The target is a bacterial methylated-DNA--protein-cysteine methyltransferase: MNKKSFKDKVLEIVANIPKGSTMTYKEVAIAAKSPRAFRAVGTIMAHNFNPKIPCHRVIKSSGQIGNYNRGGERKKQAILKQEKAI

The starting binder is an antibody Fv: VH: EVQLVQSGAEVKKPGSSVKVSCKASGGSFRFNFYSWVRQAPGQGLEWMGGIILIVDVINYAQKFQGRVTITADESTSTAYMELSSLRSEDTAVYYCARLPFFSSQTPIWGQGTLVTVSS VL: NFMLTQPHSVSESPGKTVTISCTRSSGSIGSDNVYWYQQRPGSAPTTVIYRNNKRPSGVPDRFSGSIDSSSNSASLTISGLKTEDEADYYCQSSDLEKILYVFGGGTKLTVL

Predicted structure:
Amino acid sequence: MNKKSFKDKVLEIVANIPKGSTMTYKEVAIAAKSPRAFRAVGTIMAHNFNPKIPCHRVIKSSGQIGNYNRGGERKKQAILKQEKAI
Amino acid sequence: EVQLVQSGAEVKKPGSSVKVSCKASGGSFRFNFYSWVRQAPGQGLEWMGGIILIVDVINYAQKFQGRVTITADESTSTAYMELSSLRSEDTAVYYCARLPFFSSQTPIWGQGTLVTVSS
Amino acid sequence: NFMLTQPHSVSESPGKTVTISCTRSSGSIGSDNVYWYQQRPGSAPTTVIYRNNKRPSGVPDRFSGSIDSSSNSASLTISGLKTEDEADYYCQSSDLEKILYVFGGGTKLTVL
């Protein structure tokens, strides 16, 4: 394990999701090398209010948009459509 | 979108090494998984390994472990594959590909590089 | 680790429909996405199906993909066969937890 915390790994991964792309919570957990920790990814996203971290680009494995702490699912969907991610 | 351009064909002697380059354009270099896939004459596609910088991962297919080295240079947006201890059986077309690591991505293929290993 | 098994060859007449199977040896076919590639002689592979059943722009809608959990397989179906469809076809899937990518052995489609 490198010396970054799981939270720091998650935030770094999400910060690098390009406009027009998405990841699932499970994909972020896998990329952070804790593949079973996808609920913890959800918690980290829910508590992230730094606008430089594009947490709106993280969606459910089903393809459903999911909740968004900066205006709810409808706002998240609108942003993703504007970004042509969906 | 991402485009991949590979270095030119090579002729090598047995026992030597080859290093093939794959120049990526279209941005997001760190976010893409650059794979190497080979195809011997008349044969199928065979995954060799890949690299993705955003998560600090390099992984190799077990068959090639110990002979293949995959690297990437972010400053030039170029991925590399080096295969050592070449044998005639290594004669193949070597493709670089951005294979989907995140489900939102689609595959992108380079044009291929023919490596011929002969005496 | 797992394997993807395809028939070595299939053939069918122009205008007809062909289905190429891709069977996963262990783990669920549904655990990761399946991709289908077309390769003509001397050319790089091109994608005809991504994420199980989606077509890239420019791929005709006569190409379709499906997943069957009961047989643990994926299928590529090409309807209204044209002579230009004659090519090799590969399925591909992965185990993203192990960062392992697997190609099927390939299927030569002949259009007679």
């Amino acid at each position: 394990m490198n010396k970054k915390s799981f939270k720091d790994k998650v935030l770094e991964i999400v910060a690098n999701i390009p406009k027009g792309s998405t990841m699932t919570y499970k994909e972020v957990a896998i990329a952070a090398k804790s593949p079973r920790a996808f609920r913890a990814v959800g918690t980290i996203m829910a508590h992230n209010f730094n606008p430089k971290i594009p947490c709106h680009r993280v969606i459910k494995s089903s393809g459903q948009i999911g909740n968004y702490n900066r205006g709810g699912e409808r706002k998240k969907q609108a942003i993703l459509k504007q970004e042509k991610a969906i | 979108e991402v485009q991949l351009v590979q270095s030119g064909a090579e002729v090598k002697k047995p026992g030597s090494s080859v290093k093939v380059s794959c120049k990526a354009s279209g941005g997001s270099f760190r976010f893409n998984f650059y794979s190497w896939v080979r195809q011997a004459p008349g044969q199928g596609l065979e995954w060799m390994g890949g690299i993705i910088l955003i998560v600090d991962v390099i992984n190799y297919a077990q068959k090639f472990q110990g002979r293949v080295t995959i690297t990437a240079d972010e400053s030039t947006s170029t991925a590399y594959m080096e295969l050592s201890s070449l044998r005639s059986e290594d004669t193949a077309v070597y493709y670089c590909a951005r294979l989907p690591f995140f489900s939102s991505q689609t595959p992108i293929w380079g044009q291929g590089t023919l490596v011929t290993v002969s005496s | 680790n797992f394997m993807l098994t395809q028939p070595h060859s299939v053939s069918e007449s122009p205008g007809k429909t062909v289905t190429i199977s891709c069977t996963r040896s262990s783990g669920s076919i549904g655990s990761d996405n399946v991709y289908w590639y077309q390769q003509r002689p001397g050319s790089a592979p091109t994608t005809v199906i991504y994420r199980n059943n989606k077509r890239p722009s420019g791929v005709p809608d006569r190409f379709s993909g499906s997943i069957d959990s009961s047989s643990n397989s994926a299928s590529l179906t090409i309807s209204g066969l044209k002579t230009e469809d004659e090519a090799d076809y590969y399925c591909q899937s992965s185990d993203l937890e192990k960062i392992l990518y697997v190609f099927g052995g390939g299927t030569k489609l002949t259009v007679l």

The site combines helical target residues (E12, I13, N16, K26, E27, I30, A31) with loop residues (I17, P18, S21 to T24, K33, P35). Binder residues are marked VH or VL and numbered sequentially along each chain. All structures and outcomes here come from computation, not from experiment.

Problem: VH I54, in CDR-H2, rests against target N16. What does VH I54→L do?

Solution: Predicted affinity rises, and the swap is kept. Leucine meets the same residue, so its different branching probably just fits better.

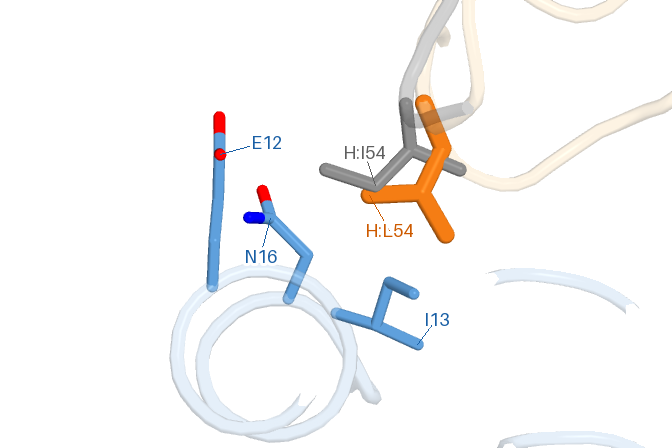
VH I54→L beside target E12, I13 and N16, with the old side chain gray, the new one orange and target residues blue. The close-ups each come from a single predicted structure, whose polar contacts are dashed; the text follows the consensus of the predictions, so the two can differ.

Problem: VH L54 lies against target N16, while VH S103 in CDR-H3 hydrogen-bonds to target E27 through both backbone and side chain. How does VH L54→I + VH S103→N fare?

Solution: It comes out far behind in the prediction, with no reliable placement on the target. Isoleucine undoes the earlier gain, and asparagine may be too long to reproduce serine's bonds.

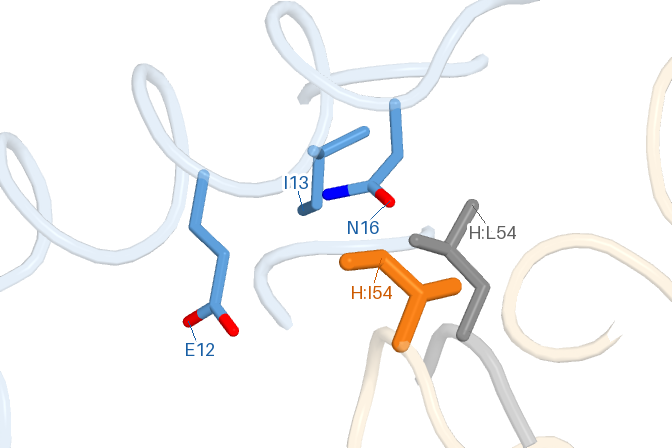
VH L54→I beside target E12, I13 and N16.

Problem: What if VH L54→T puts a smaller, polar residue against target N16?

Solution: Computed binding goes down. Threonine only grazes N16, suggesting that it lacks the reach and nonpolar surface of leucine.

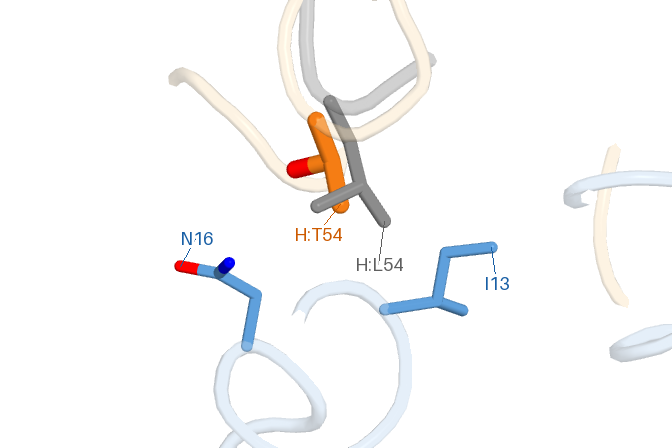
VH L54→T with target I13 and N16.

Problem: VH R30 in CDR-H1 brushes target E12 and N16, VH L54 leans on N16, and VH D56 skims target K33. What follows from VH R30→Q + VH L54→N + VH D56→E?

Solution: Predicted affinity falls sharply, and the binding mode becomes uncertain. Losing leucine's packing or the positive charge near E12 could contribute, but this step cannot separate the swaps.

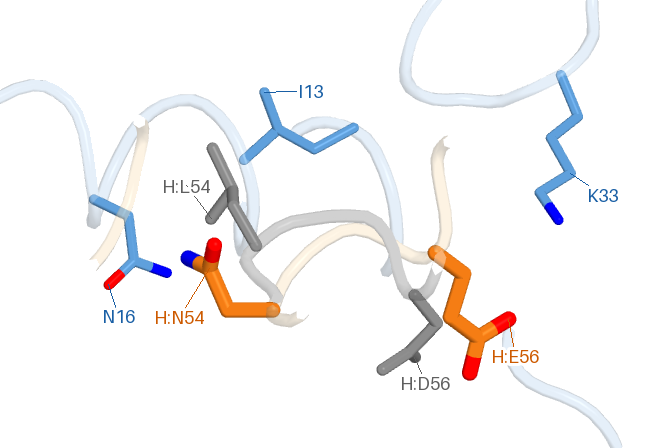
VH L54→N + VH D56→E near target I13, N16 and K33.

Problem: VL D32, in CDR-L1, has no lasting contact with the target. Does VL D32→N matter?

Solution: The swap is predicted to be harmless, with no real gain, and is not carried forward. Asparagine finds no steady partner either, so the charge here seems to matter little.

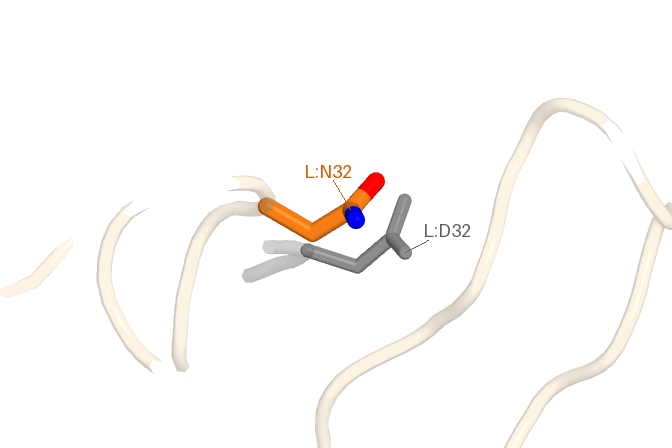
VL D32→N, with no target residue near enough to draw.

Problem: VH S104 hydrogen-bonds to the backbone of target T22. What happens with VH S104→H?

Solution: It comes out behind in the prediction. Histidine keeps that bond and adds both packing and a hydrogen bond with target S21, so the contacts do not explain the loss.

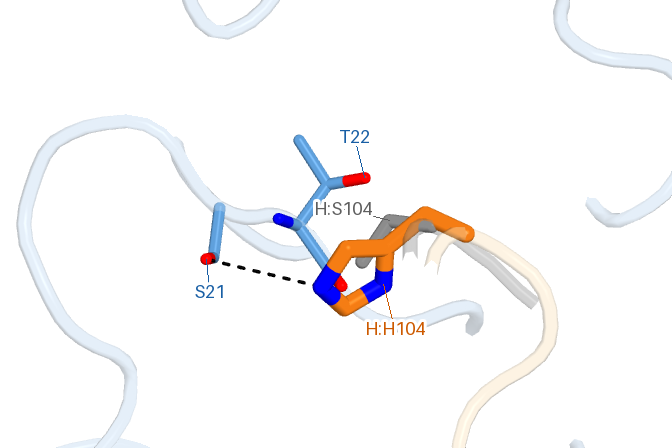
VH S104→H beside target S21 and T22.

Problem: VH F31 in CDR-H1 covers target I17, P18, S21 and M23, and VH L54 meets target N16. What does VH F31→R + VH L54→H do?

Solution: The pair is predicted to be very harmful, and no dependable complex emerges. Both swaps replace nonpolar side chains with polar ones, and a charge probably sits poorly on the largely hydrophobic patch under VH F31.

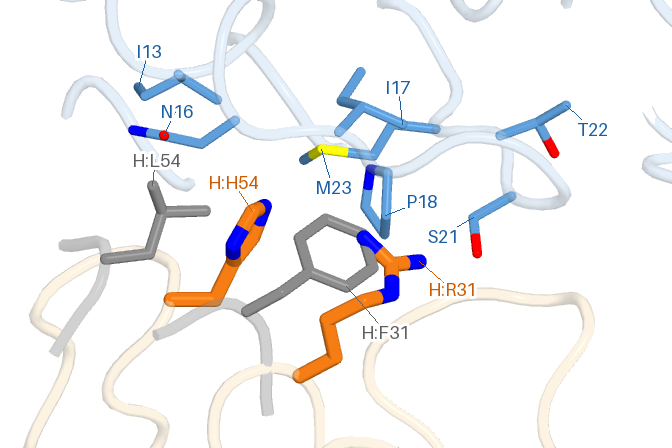
VH F31→R + VH L54→H with target N16, I17, P18, S21 and M23.

Problem: VH R30 lightly touches target E12 and N16, VH F31 covers the patch around target P18, and VL E97 in CDR-L3 grazes target K26, I30 and P35. How does VH R30→K + VH F31→S + VL E97→I fare?

Solution: Computed binding goes down steeply, leaving the antibody's position in doubt. Removal of the aromatic ring is a plausible cause, though the other swaps may share the blame.

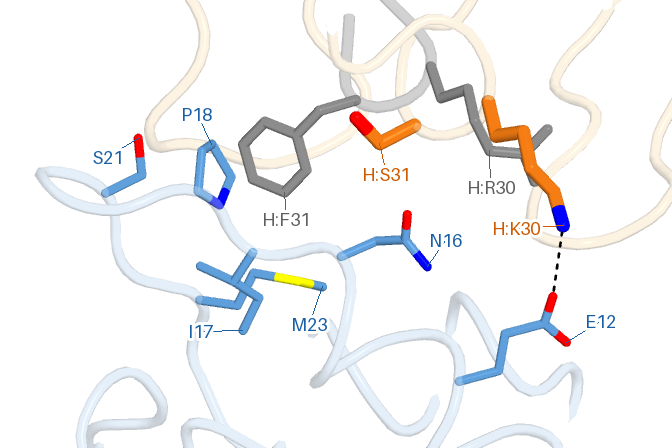
VH R30→K + VH F31→S near target E12, N16, I17, P18, S21 and M23.

Problem: VH F31 sits on that same patch, VH S103 bonds to target E27, and VL E97 skims target K26, I30 and P35. What comes of VH F31→W + VH S103→F + VL E97→G?

Solution: Predicted affinity falls. VH F103 takes over target I17, P18 and M23, VH W31 lies on I13 and N16, and VH F102 gains target A31. VL G97 holds no steady contact. The new rings may compete for one patch, and losing serine's bonds to E27 is probably costly.

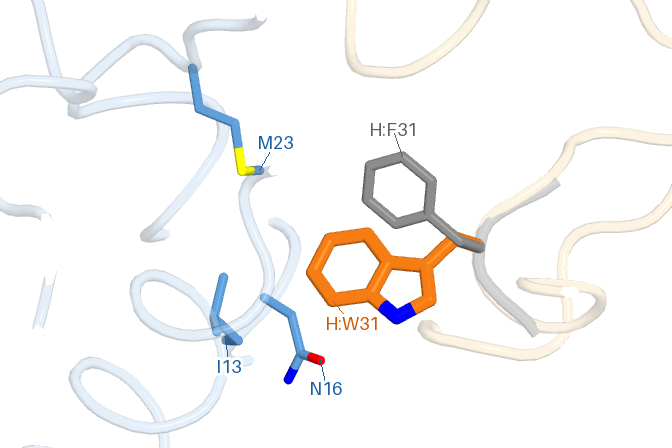
VH F31→W near target I13, N16 and M23, with the old binder laid onto the new pose.

Problem: With VH F31 on target I17, P18, S21 and M23, and VH L54 on target N16, what is the effect of VH F31→L + VH L54→V?

Solution: Computed binding is about unchanged, so the best design so far still carries only VH I54→L. The antibody shifts, putting VH L31 on target N16, VH V54 on A31 and VH V55 on I30. VH S28 now rests on N16 and bonds to its backbone. These new contacts may offset the lost ring.

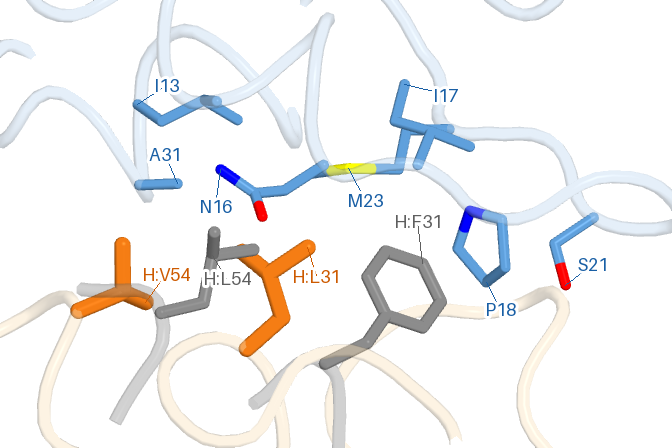
VH F31→L + VH L54→V with target N16, I17, P18, M23 and A31.

Problem: VH F102 presses on target M23 and E27, while VH Q105 has no stable partner. What does VH F102→S + VH Q105→L do?

Solution: The pair is predicted to be helpful and joins the best design so far. VH S102 hydrogen-bonds to the backbone of target T22, and VH L105 just reaches S21. Neighbouring VH F101 now settles on target M23, I30 and A31. Removing one ring may make room for another, although neither swap is tested alone.

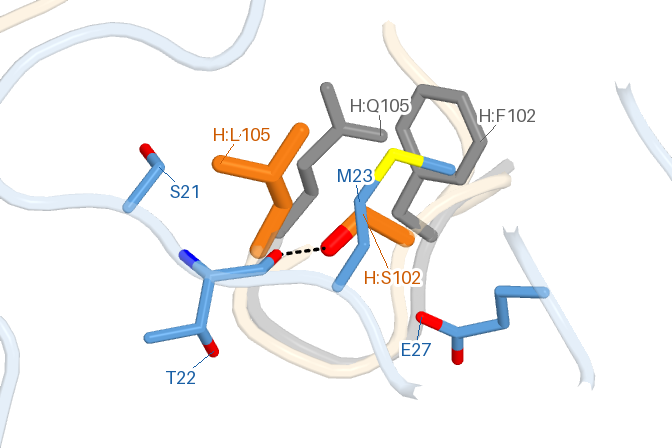
VH F102→S + VH Q105→L beside target S21, T22, M23 and E27.

Problem: VH S102 bonds to the target T22 backbone, and VL E97 now lies against target I30 and P35. What about VH S102→N + VL E97→D?

Solution: Predicted affinity falls a long way, and the modelled complex is too uncertain to read. One side chain grows and the other shortens, so size may matter at either position even when polarity is preserved.

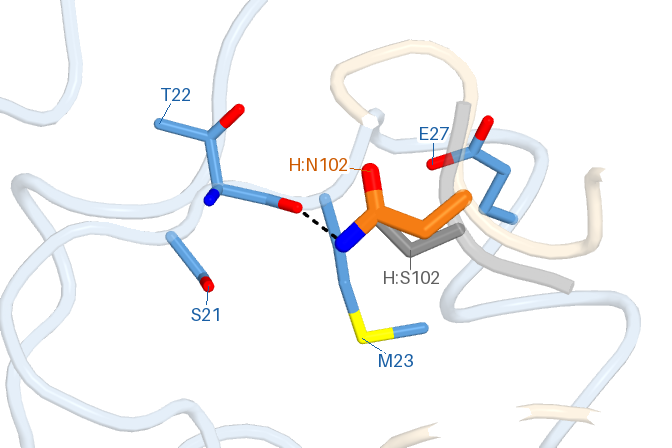
VH S102→N with target S21, T22, M23 and E27.

Problem: VH S28 brushes target P18, VH V55 rests on target A31, and VH S103 bonds to target E27. How does VH S28→G + VH V55→L + VH S103→G fare?

Solution: It comes out far behind in the prediction. VH L55 adds target I13, but VH G28 has no steady contact, VH G103 keeps only the backbone bond, and VH F101 loses target I30. The missing hydroxyl bond and the flexibility of glycine may outweigh the added packing.

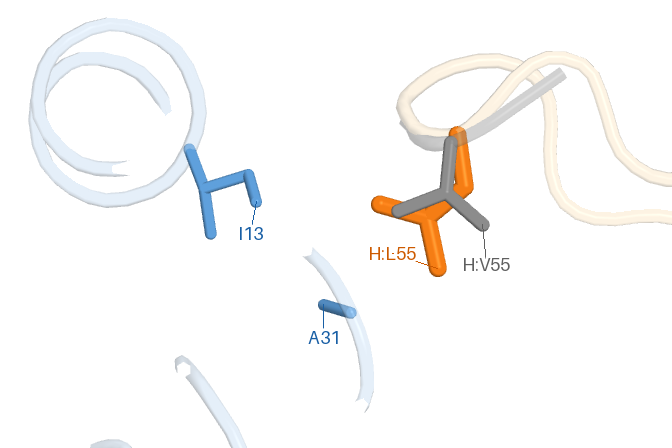
VH V55→L beside target I13 and A31.

Problem: VH F31 still covers target I17, P18, S21 and M23. What does VH F31→L do by itself?

Solution: The swap is predicted to be very harmful. Leucine contacts target N16, I17 and M23 but gives up P18 and S21. New contacts from VH L54 to target E12, VH V55 to K33 and VL E97 to K26 do not compensate. A broad ring probably suits this patch better, and leucine's earlier tolerance may have depended on different partner residues and a shifted pose.

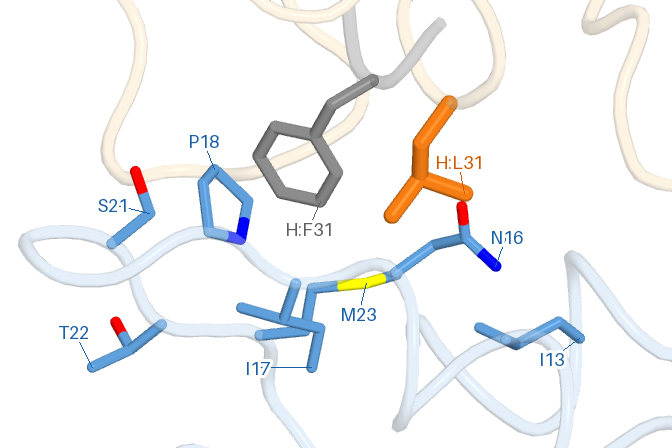
VH F31→L among target N16, I17, P18, S21 and M23.

Problem: VH L105 grazes target S21, while VL D32 and VL N53, the latter in CDR-L2, make no lasting contact. What follows from VH L105→P + VL D32→Y + VL N53→D?

Solution: Computed binding goes down sharply, with no trustworthy arrangement of the complex. The sparse original contacts do not explain this, though proline might distort CDR-H3.

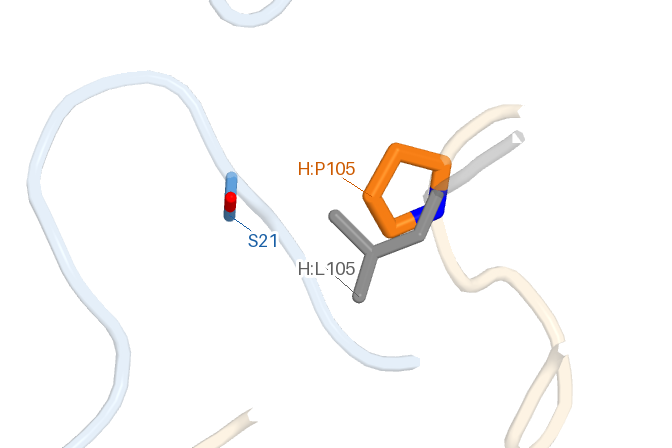
VH L105→P near target S21, with the variant laid onto the earlier design's pose.

Problem: VL L96, in CDR-L3, nestles against target I30. What happens with VL L96→Y?

Solution: Predicted affinity falls steeply. Tyrosine hardly meets I30, VH F101 loses target M23 and I30, and VH F31 loses target S21. The bulkier side chain seems to disturb packing well beyond its own position.

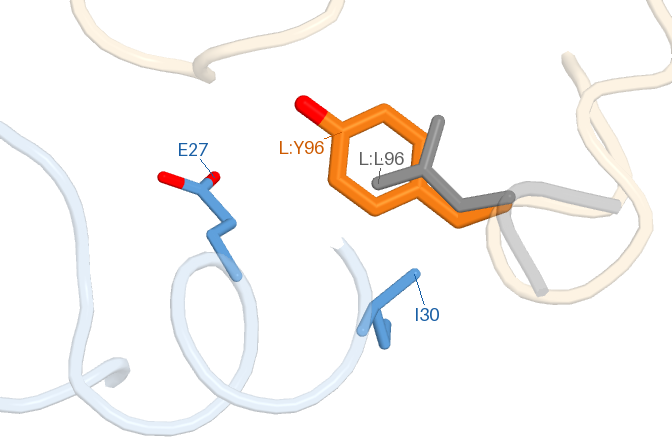
VL L96→Y beside target E27 and I30.

Problem: VH F31 covers target I17, P18, S21 and M23, VH F101 lies on target M23, I30 and A31, and VL I99 has no steady partner. What does VH F31→W + VH F101→H + VL I99→Y do?

Solution: It comes out ahead in the prediction, and all three swaps are kept. VH W31 spans the old patch plus target N16. VH H101 only brushes target E27, and VL Y99 lightly touches I30 and A31. Elsewhere, VH R30 gains a salt bridge with target E12, and VH V55 a backbone hydrogen bond to K33. The wider ring and these polar contacts may outweigh the lost VH F101 packing, but no single swap can take the credit.

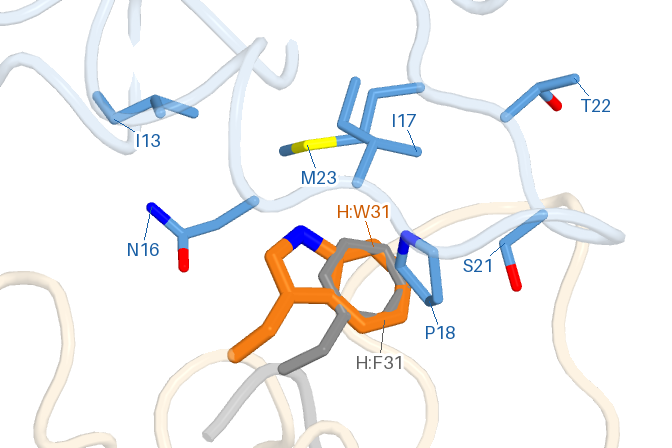
VH F31→W among target N16, I17, P18, S21 and M23.

That step gives the best design overall, far ahead of the start in the prediction and with a confidently modelled interface. It carries VH F31→W + VH I54→L + VH F101→H + VH F102→S + VH Q105→L + VL I99→Y.

Its sequence is: VH: EVQLVQSGAEVKKPGSSVKVSCKASGGSFRWNFYSWVRQAPGQGLEWMGGIILLVDVINYAQKFQGRVTITADESTSTAYMELSSLRSEDTAVYYCARLPHSSSLTPIWGQGTLVTVSS VL: NFMLTQPHSVSESPGKTVTISCTRSSGSIGSDNVYWYQQRPGSAPTTVIYRNNKRPSGVPDRFSGSIDSSSNSASLTISGLKTEDEADYYCQSSDLEKYLYVFGGGTKLTVL

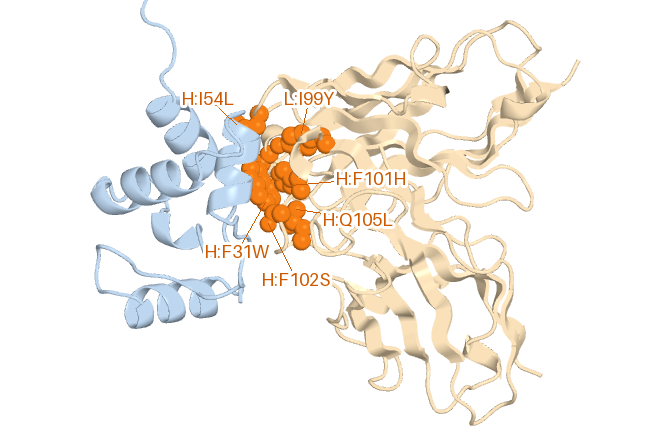
The whole final complex, with the target pale blue, the binder pale orange and side chains that differ from the start as orange spheres.

Against this target, the predictions favor a broad aromatic side chain at VH 31, covering target I17, P18, S21 and M23. Along the helices they favor medium-sized aliphatic residues: VH L54 on target E12, I13 and N16, VH V55 on I13 and A31, and VL L96 on I30. In CDR-H3 they favor small hydrogen-bonding residues, with VH S102 and S104 on the target T22 backbone and VH S103 on E27. The best design also keeps two long charged side chains, VH R30 paired with target E12 and VL E97 lying against target I30 and P35, though neither is varied alone.

The clearest things to avoid are threonine at VH 54, histidine at VH 104, tyrosine at VL 96 and leucine by itself at VH 31. Combined swaps also argue, less directly, against arginine or serine at VH 31 and against replacing VH S103. Extra contacts alone do not ensure higher predicted affinity, so each swap is best judged by how the whole interface responds.